Side-chain recognition between a minibinder and ribosomal protein uL16

The target was uL16, a protein of the large ribosomal subunit: MLMPKKTKWRKTQKRRRGGKASQRLALSFGDYGLKSLEAHWLSSKQIEAARKVLTKYIAKGGKVWIRIFPDKSVTVKGGEIPMGKGKGAVDHYVAVVKPGMVMFEMAGIPEPTAREAMKMAAYKLPVKCKYIKK

The starting design was a helical minibinder of 93 residues: DLVLRAQNALFRLFLRILVKKSPEAFEKANKEYWKISLKYIKNPKKFRKKAIKLFRKLAKKYLDKKEKKKFEKLVDLLESGDEKSLEEILSED

A model of the two together, with the target as the first chain:
């Protein structure tokens, strides 16, 4: 019954992952953030499109942080996890987001500007998003 | 898949320390890692190699002696790439 201590695989149902929603539920670095309300797979292109939108709003001294990174492969055939290793060519990679996960953060700009930036960035993403602030 | 997950986990561990040391260093590291990701995402071996180079550079510049020793061990585990080593990195996250 020592599951809460340090168990790795034994605590997979409740273990803390660096990318877990619990660690990415709140702002860590910025004053403003964009949170996912849904579970979804985000492509590198979608993340980059959203990042580019945010970058336009920080022209002078604002900062943008990405909290999500693609690490799940999607193959051309089947579109599911390959049955064997080395199965087919990887078509692209996706970041797995979960409800409550903070995807982007911003700082160093006025709040109304950040709110608008996050709204416009959300249009690039296939999930419902929520703007959050400190 | 496992390699990239461990690689991202190690980067998150770096970021948690960097934010306390220098918010500016944190921002540059985040931007640099994303840039490397975009350029090399379809070449995981090269992406890992570039990421390791970045991690070692960050450790040398910003971490104290004790932190540097710990993180360099984790970076060596990522470089080895075997499943046991990668799971060890994930357990630190």
């Amino acid at each position: 019954m020592l599951m809460p201590k340090k168990t790795k695989w034994r605590k997979t149902q409740k273990r803390r992952r660096g990318g877990k929603a619990s660690q990415r539920l709140a702002l860590s670095f910025g004053d403003y953030g964009l949170k996912s309300l849904e579970a979804h797979w985000l492509s590198s292109k979608q993340i980059e499109a959203a990042r580019k939108v945010l970058t336009k709003y920080i022209a002078k001294g604002g900062k943008v942080w990405i909290r999500i990174f693609p690490d799940k492969s999607v193959t051309v055939k089947g579109g599911e996890i390959p049955m064997g290793k080395g199965k087919g060519a990887v078509d692209h990679y996706v970041a797995v987001v979960k409800p409550g996960m903070v995807m982007f953060e911003m700082a160093g700009i006025p709040e109304p500007t950040a709110r608008e930036a996050m709204k416009m960035a959300a249009y690039k993403l296939p999930v419902k998003c929520k703007y959050i602030k400190k | 898949d496992l390699v990239l997950r461990a690689q991202n986990a190690l980067f998150r561990l770096f970021l948690r320390i960097l934010v306390k040391k220098s918010p500016e260093a944190f921002e540059k590291a985040n931007k640099e890692y994303w840039k490397i990701s975009l350029k090399y995402i379809k070449n995981p071996k090269k992406f890992r190699k570039k990421a390791i180079k970045l991690f070692r550079k960050l450790a040398k510049k910003y971490l104290d002696k004790k932190e540097k020793k710990k993180f360099e061990k984790l970076v060596d585990l990522l470089e080895s790439g075997d499943e046991k080593s990668l799971e060890e990195i994930l357990s630190e996250d």

Nothing was tested at the bench; all structures and effects on binding were computed.

The binder met the target mainly through its first two helices. On helix 1, Leu4, Arg5 and Asn8 gathered around target Asp71, while Phe11 lay against target Phe69 and Val19 against target Phe29. On helix 2, Phe26, Glu27 and Asn30 faced the target strand bearing Lys63, Trp65 and Ile66, and Trp34 and Leu38 reached the target helix at Glu48. Each variant was made from, and compared with, the best binder so far, called the template.

1. Asn30Trp + Lys42Asn came out far behind the starting design in the prediction. Binder Asn30 had rested on target Trp65 and hydrogen-bonded to the backbone of target Ile66, whereas Lys42, in a binder loop, only grazed the target. No reliable pose emerged. An indole may have been too bulky at position 30, but the mutations were not separated.

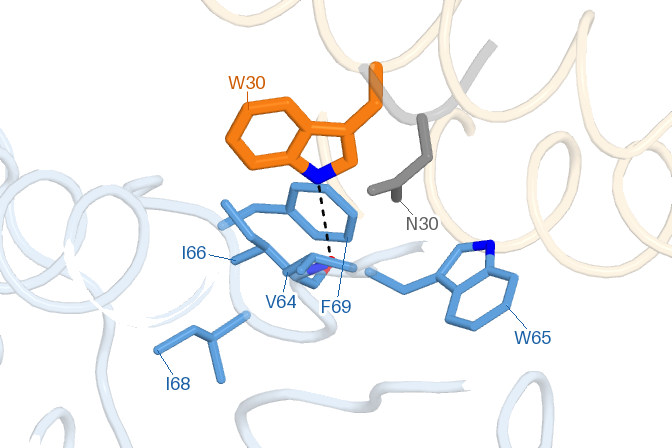
Asn30Trp near target Trp65 and Ile66, with the old side chain gray, the new one orange and target residues blue. In every panel, a dashed line is a polar contact in that particular model; the text follows the consensus of the predictions, so the two can differ.

2. Trp34Asn was expected to reduce affinity greatly. The tryptophan had spanned target Ile47, Glu48, Ile66, Phe69 and Pro70, also donating a hydrogen bond to Glu48. Asparagine can donate such a bond but cannot cover so much nonpolar surface, which probably explains why the binder could no longer be placed with confidence.

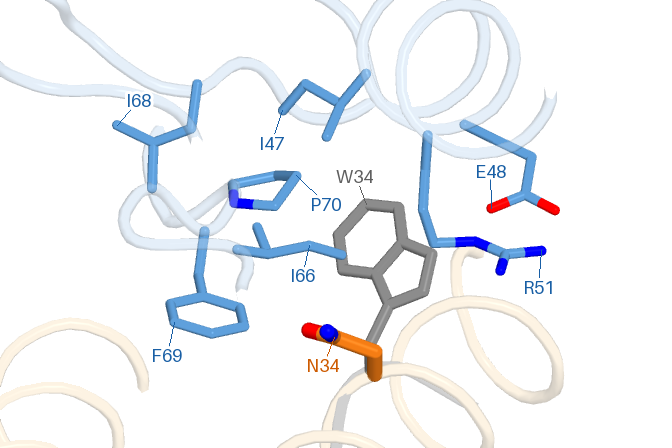
Trp34Asn, overlaid on the template's pose, among target Ile47, Glu48, Ile66 and Phe69.

3. Arg12Gln + Glu27Tyr fell behind in the prediction, with an uncertain binding mode. The first mutation removed a positive charge near target Arg24, in principle easing repulsion, while the second removed a salt bridge to target Lys63. Any relief was apparently outweighed, though the individual effects remained unknown.

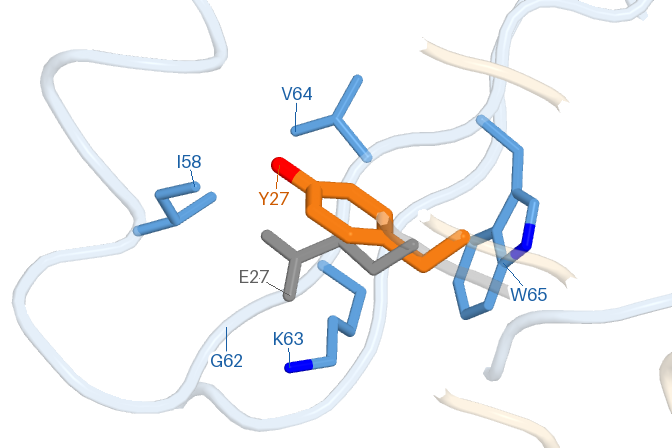
Glu27Tyr beside target Lys63 and Trp65.

4. With Asn30Phe alone, predicted affinity dropped sharply and no dependable complex was modelled. A phenyl ring might seem a natural partner for target Trp65, but it cannot replace the amide's hydrogen bond to the target backbone and may have crowded the strand.

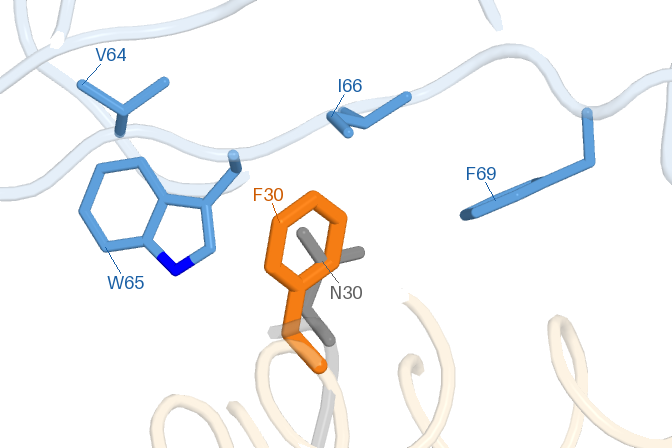
Asn30Phe, overlaid on the template's pose, near target Trp65 and Ile66.

5. Ser91Trp came out far behind in the prediction. The serine, on binder helix 5, had made no consistent contact with the target, and the variant's placement was unresolved, so the contacts did not explain the loss.

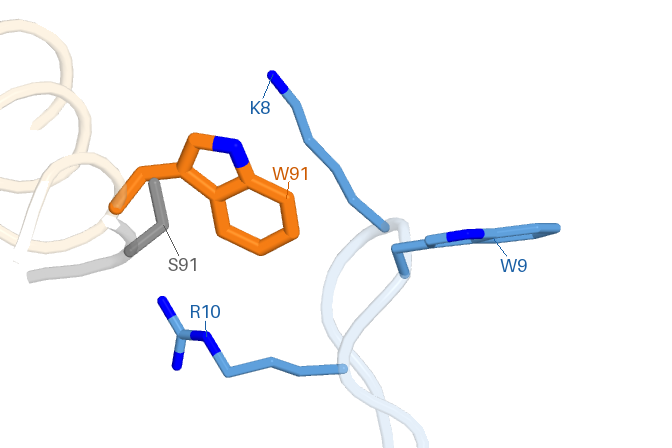
Ser91Trp with target Lys8, Trp9 and Arg10.

6. For Leu38Asp + Ile41Glu, a large reduction in affinity was expected. Binder Leu38 had leaned on target Glu48, and Ile41, in the following loop, on target Tyr93. Carboxylates are costly to bury, and one at position 38 could repel target Glu48. Without a trustworthy pose, neither explanation could be checked.

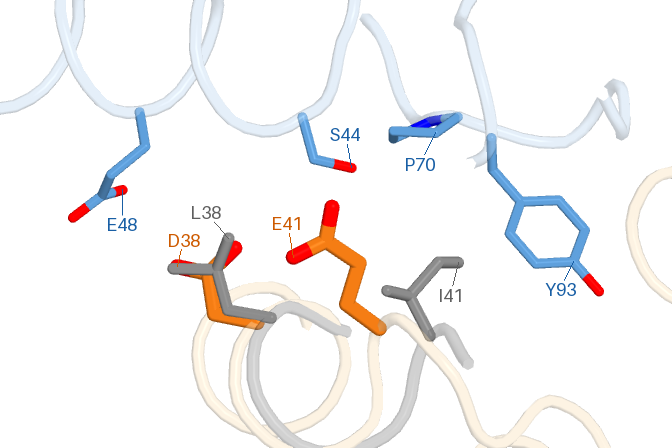
Leu38Asp + Ile41Glu, overlaid on the template's pose, near target Glu48 and Tyr93.

7. Trp34Gln finished far behind the template in the prediction and had no well-defined binding mode. Although glutamine reaches farther than asparagine, it too lacks a broad ring, suggesting that this site needed more than a hydrogen-bond donor.

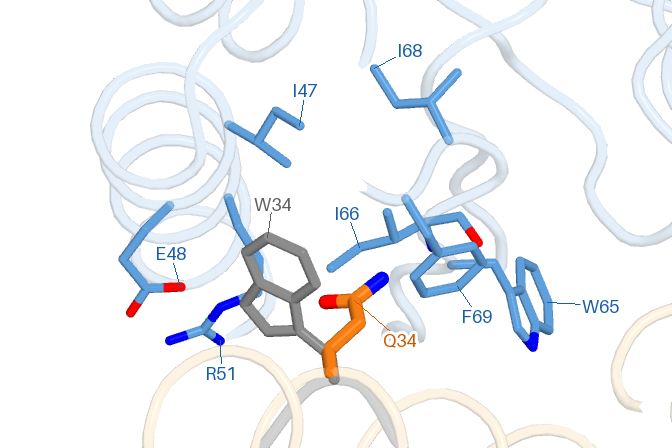
Trp34Gln, overlaid on the template's pose, among target Ile47, Glu48 and Phe69.

8. Asn8His was expected to reduce affinity. The asparagine on helix 1 had hydrogen-bonded to target Asp71. The larger imidazole may have presented its donor at an unsuitable distance or angle, although the modelled complex was too uncertain to show this.

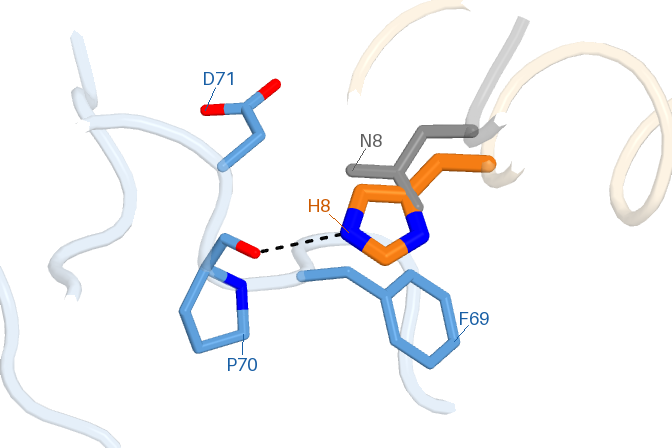
Asn8His beside target Phe69, Pro70 and Asp71.

9. The prediction put Glu27Met behind the template, without settling on a pose. Methionine kept a long, flexible side chain but gave up the charge that had paired with target Lys63. Nonpolar packing alone seemed a poor substitute.

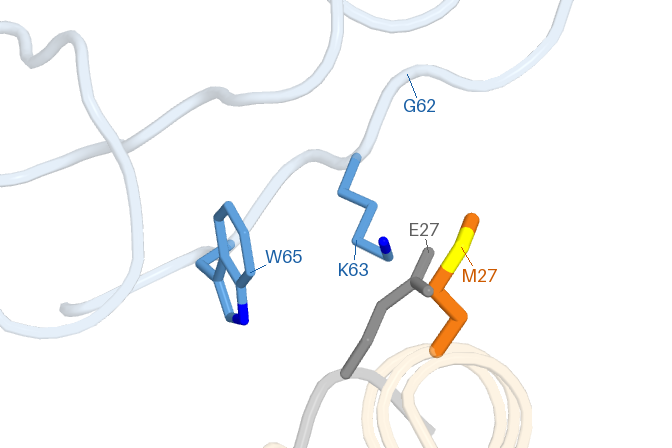
Glu27Met near target Gly62, Lys63 and Trp65.

10. Leu4Val lowered the expected affinity and left the binder's placement in doubt. The leucine had touched target Asp71 and Tyr93. Valine is shorter and, being branched next to the backbone, less suited to a helix; either property could have mattered.

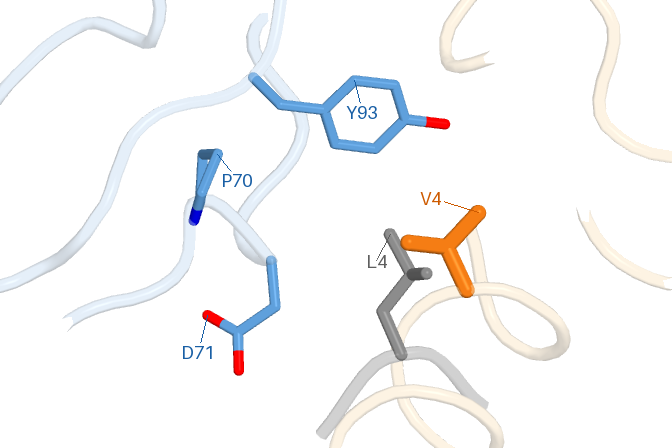
Leu4Val beside target Asp71 and Tyr93.

11. Asn30Tyr + Asp93Asn came out far behind in the prediction, with no credible pose. The binder's terminal Asp93 had only brushed target Gln23. Losing the bond from binder Asn30 to the target backbone seemed the likelier cause, given variant 4, although this pair could not establish it.

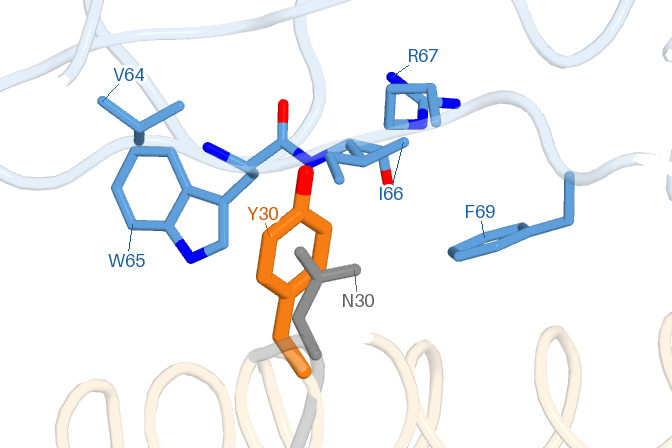
Asn30Tyr, overlaid on the template's pose, near target Trp65, Ile66 and Arg67.

12. Glu27Ser + Ala59Ile was expected to enhance affinity and became the template. Binder position 27 traded its salt bridge to target Lys63 for contact with target Trp65, and binder Asn8 switched its hydrogen bond from target Asp71 to the backbone of target Pro70. Position 59, on helix 3, had no lasting target contact before or after. A small polar residue may have fitted the strand better, but a contribution from Ile59 through the binder's fold could not be excluded.

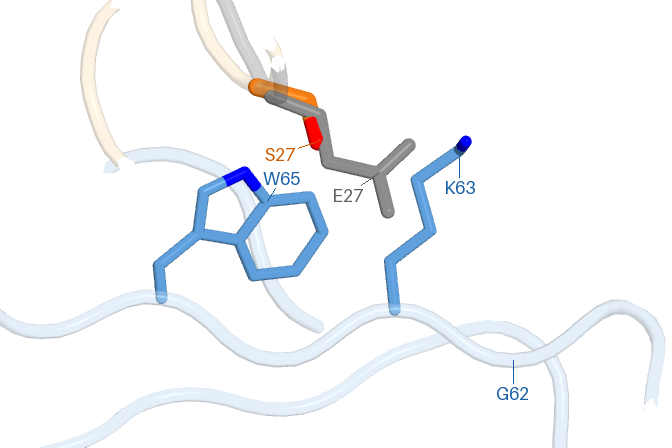
Glu27Ser beside target Lys63 and Trp65.

13. Asn30Tyr + Ile41Gly fell far behind the new template in the prediction. It removed both the amide that bonded to target Ile66 and the side chain that met target Tyr93. Either loss could have contributed, and the new contacts could not be read reliably.

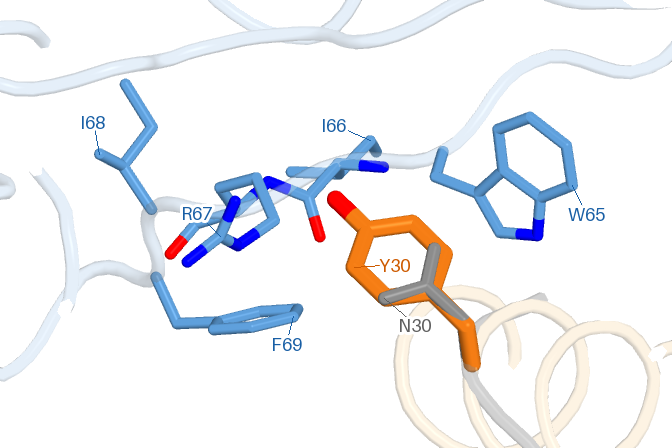
Asn30Tyr, overlaid on the template's pose, with target Trp65, Ile66 and Phe69.

14. Pro23Met + Asn30Phe was expected to reduce affinity severely, and its pose was indeterminate. Pro23, on binder helix 2, had lain against target Phe29. Since Asn30Phe alone had fared very poorly on the earlier template, the result said little about methionine.

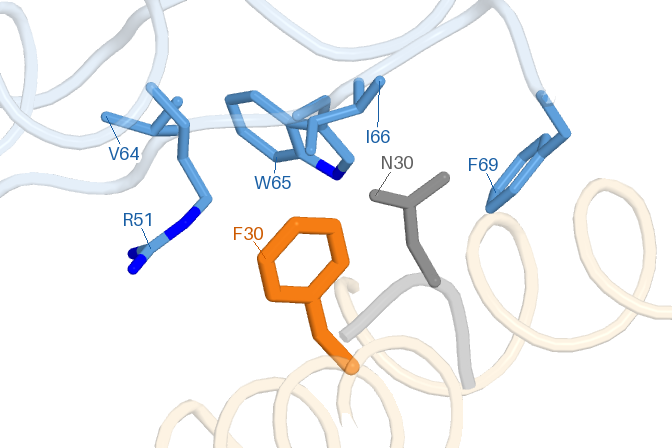
Asn30Phe near target Val64, Trp65 and Ile66.

15. Leu15Gln + Arg16Tyr came out ahead in the prediction, and both mutations were carried forward. Neither helix 1 position had engaged the target consistently, but both new side chains packed against Phe29 in a target loop. Binder Asn8 also regained its bond to target Asp71. Fuller coverage of the phenyl ring plausibly helped, with the credit belonging to the pair.

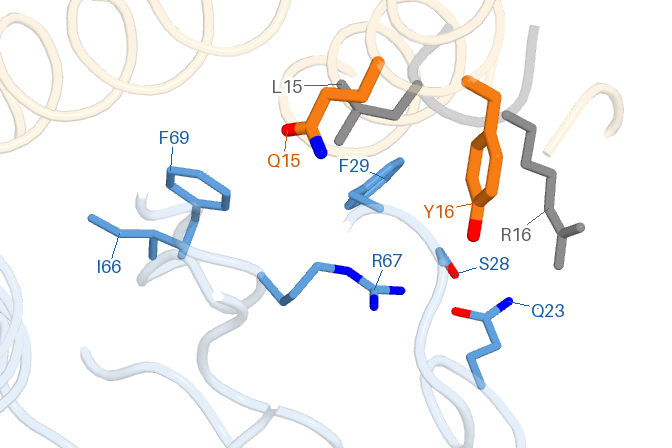
Leu15Gln + Arg16Tyr near target Ser28, Phe29 and Arg67.

16. Phe26Leu was expected to enhance affinity greatly and gave the next template. Leucine touched the same target residues as phenylalanine, Phe29 and Trp65. Binder Ser27 renewed its contact with target Trp65, while binder Asn8 lost its bond to target Asp71. A smaller aliphatic group may have nestled better against the two rings, although the contacts alone did not explain so large a gain.

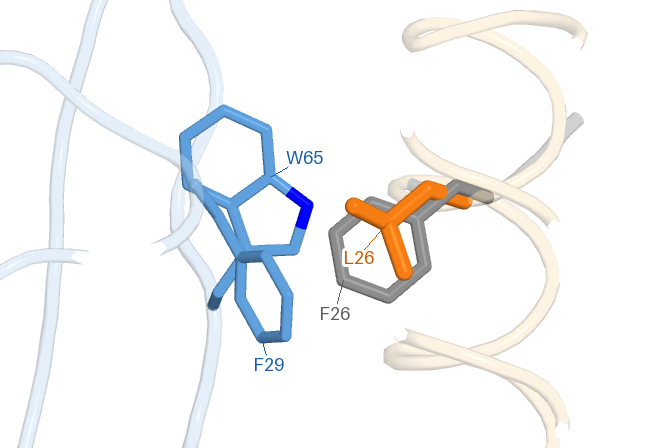
Phe26Leu with target Phe29 and Trp65.

17. Asp1His + Trp34Glu ended far behind in the prediction, lacking a convincing pose. Binder Asp1 had touched target Tyr93 and formed a main-chain hydrogen bond with target Asp71, which histidine could in principle keep. Glutamate at position 34 removed the indole and brought negative charge toward target Glu48, probably the greater harm, though it was not tested alone.

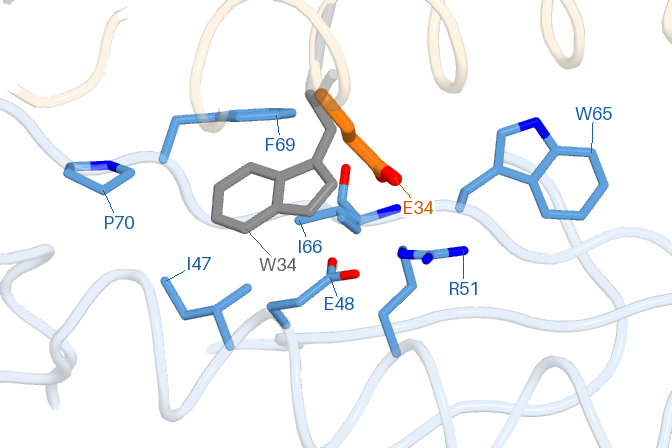
Trp34Glu, overlaid on the template's pose, among target Ile47, Glu48, Ile66 and Pro70.

18. Asn8Met + Ser27Ile brought a steep fall in expected affinity, and the binder's position became unclear. Methionine could not reproduce the side-chain hydrogen bond to the backbone of target Pro70, and isoleucine added branched bulk where serine had met target Lys63 and Trp65. Both changes may have contributed.

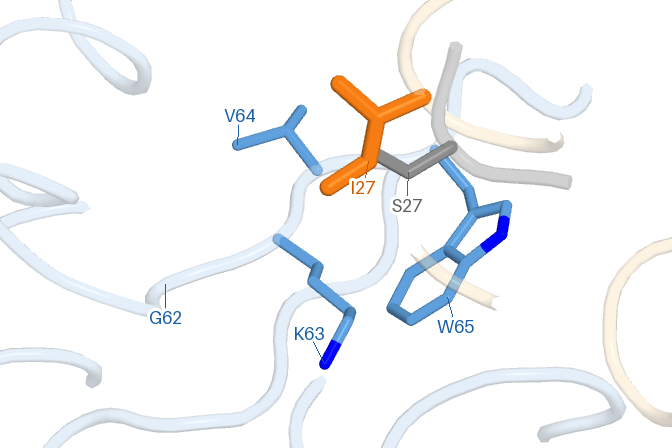
Ser27Ile beside target Lys63, Val64 and Trp65.

19. Gln15Phe came out far behind in the prediction. The glutamine had rested on target Phe29, but the new ring lay against target Arg67 instead. Binder Asn30 gained packing against target Ile66, evidently without compensating. The result suggested that contact with target Phe29 mattered more here than added hydrophobicity.

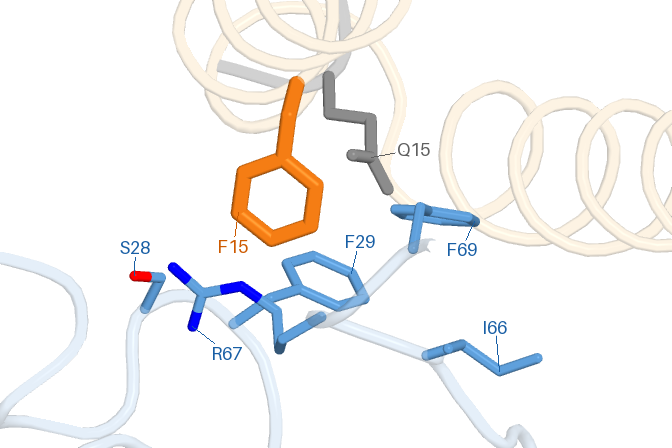
Gln15Phe near target Phe29, Arg67 and Phe69.

The best design overall was variant 16, carrying Leu15Gln + Arg16Tyr + Phe26Leu + Glu27Ser + Ala59Ile. It stood far ahead of the starting design in the prediction, with a confidently modelled interface.

Its sequence was: DLVLRAQNALFRLFQYILVKKSPEALSKANKEYWKISLKYIKNPKKFRKKAIKLFRKLIKKYLDKKEKKKFEKLVDLLESGDEKSLEEILSED

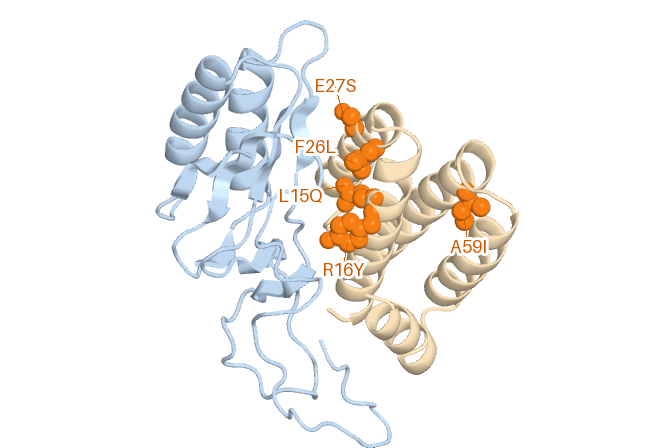
The final complex, with the target pale blue, the binder pale orange and side chains that differ from the start as orange spheres.

Against this face of uL16, the predictions favored a binder anchored by Trp34 and Asn30: a broad indole covering target Ile47, Ile66, Phe69 and Pro70 while bonding to Glu48, and a compact amide reaching the target backbone at Ile66. Around target Phe29 and Trp65, they favored leucine over phenylalanine at binder position 26, glutamine at 15 together with tyrosine at 16, and serine at 27, which was introduced only alongside Ile59. They also favored keeping binder Leu4 and Asn8 near target Pro70 and Asp71 and, on the evidence of paired mutations, nonpolar side chains at 38 and 41.

The changes to avoid, by the same predictions, were aromatic rings at binder positions 15 and 30, smaller polar or acidic residues at 34, bulky nonpolar groups at 27, paired acids at 38 and 41 and, for unexplained reasons, tryptophan at 91. Although the target surface was rich in aromatic residues, fit and well-placed hydrogen bonds appeared to count for more than added bulk.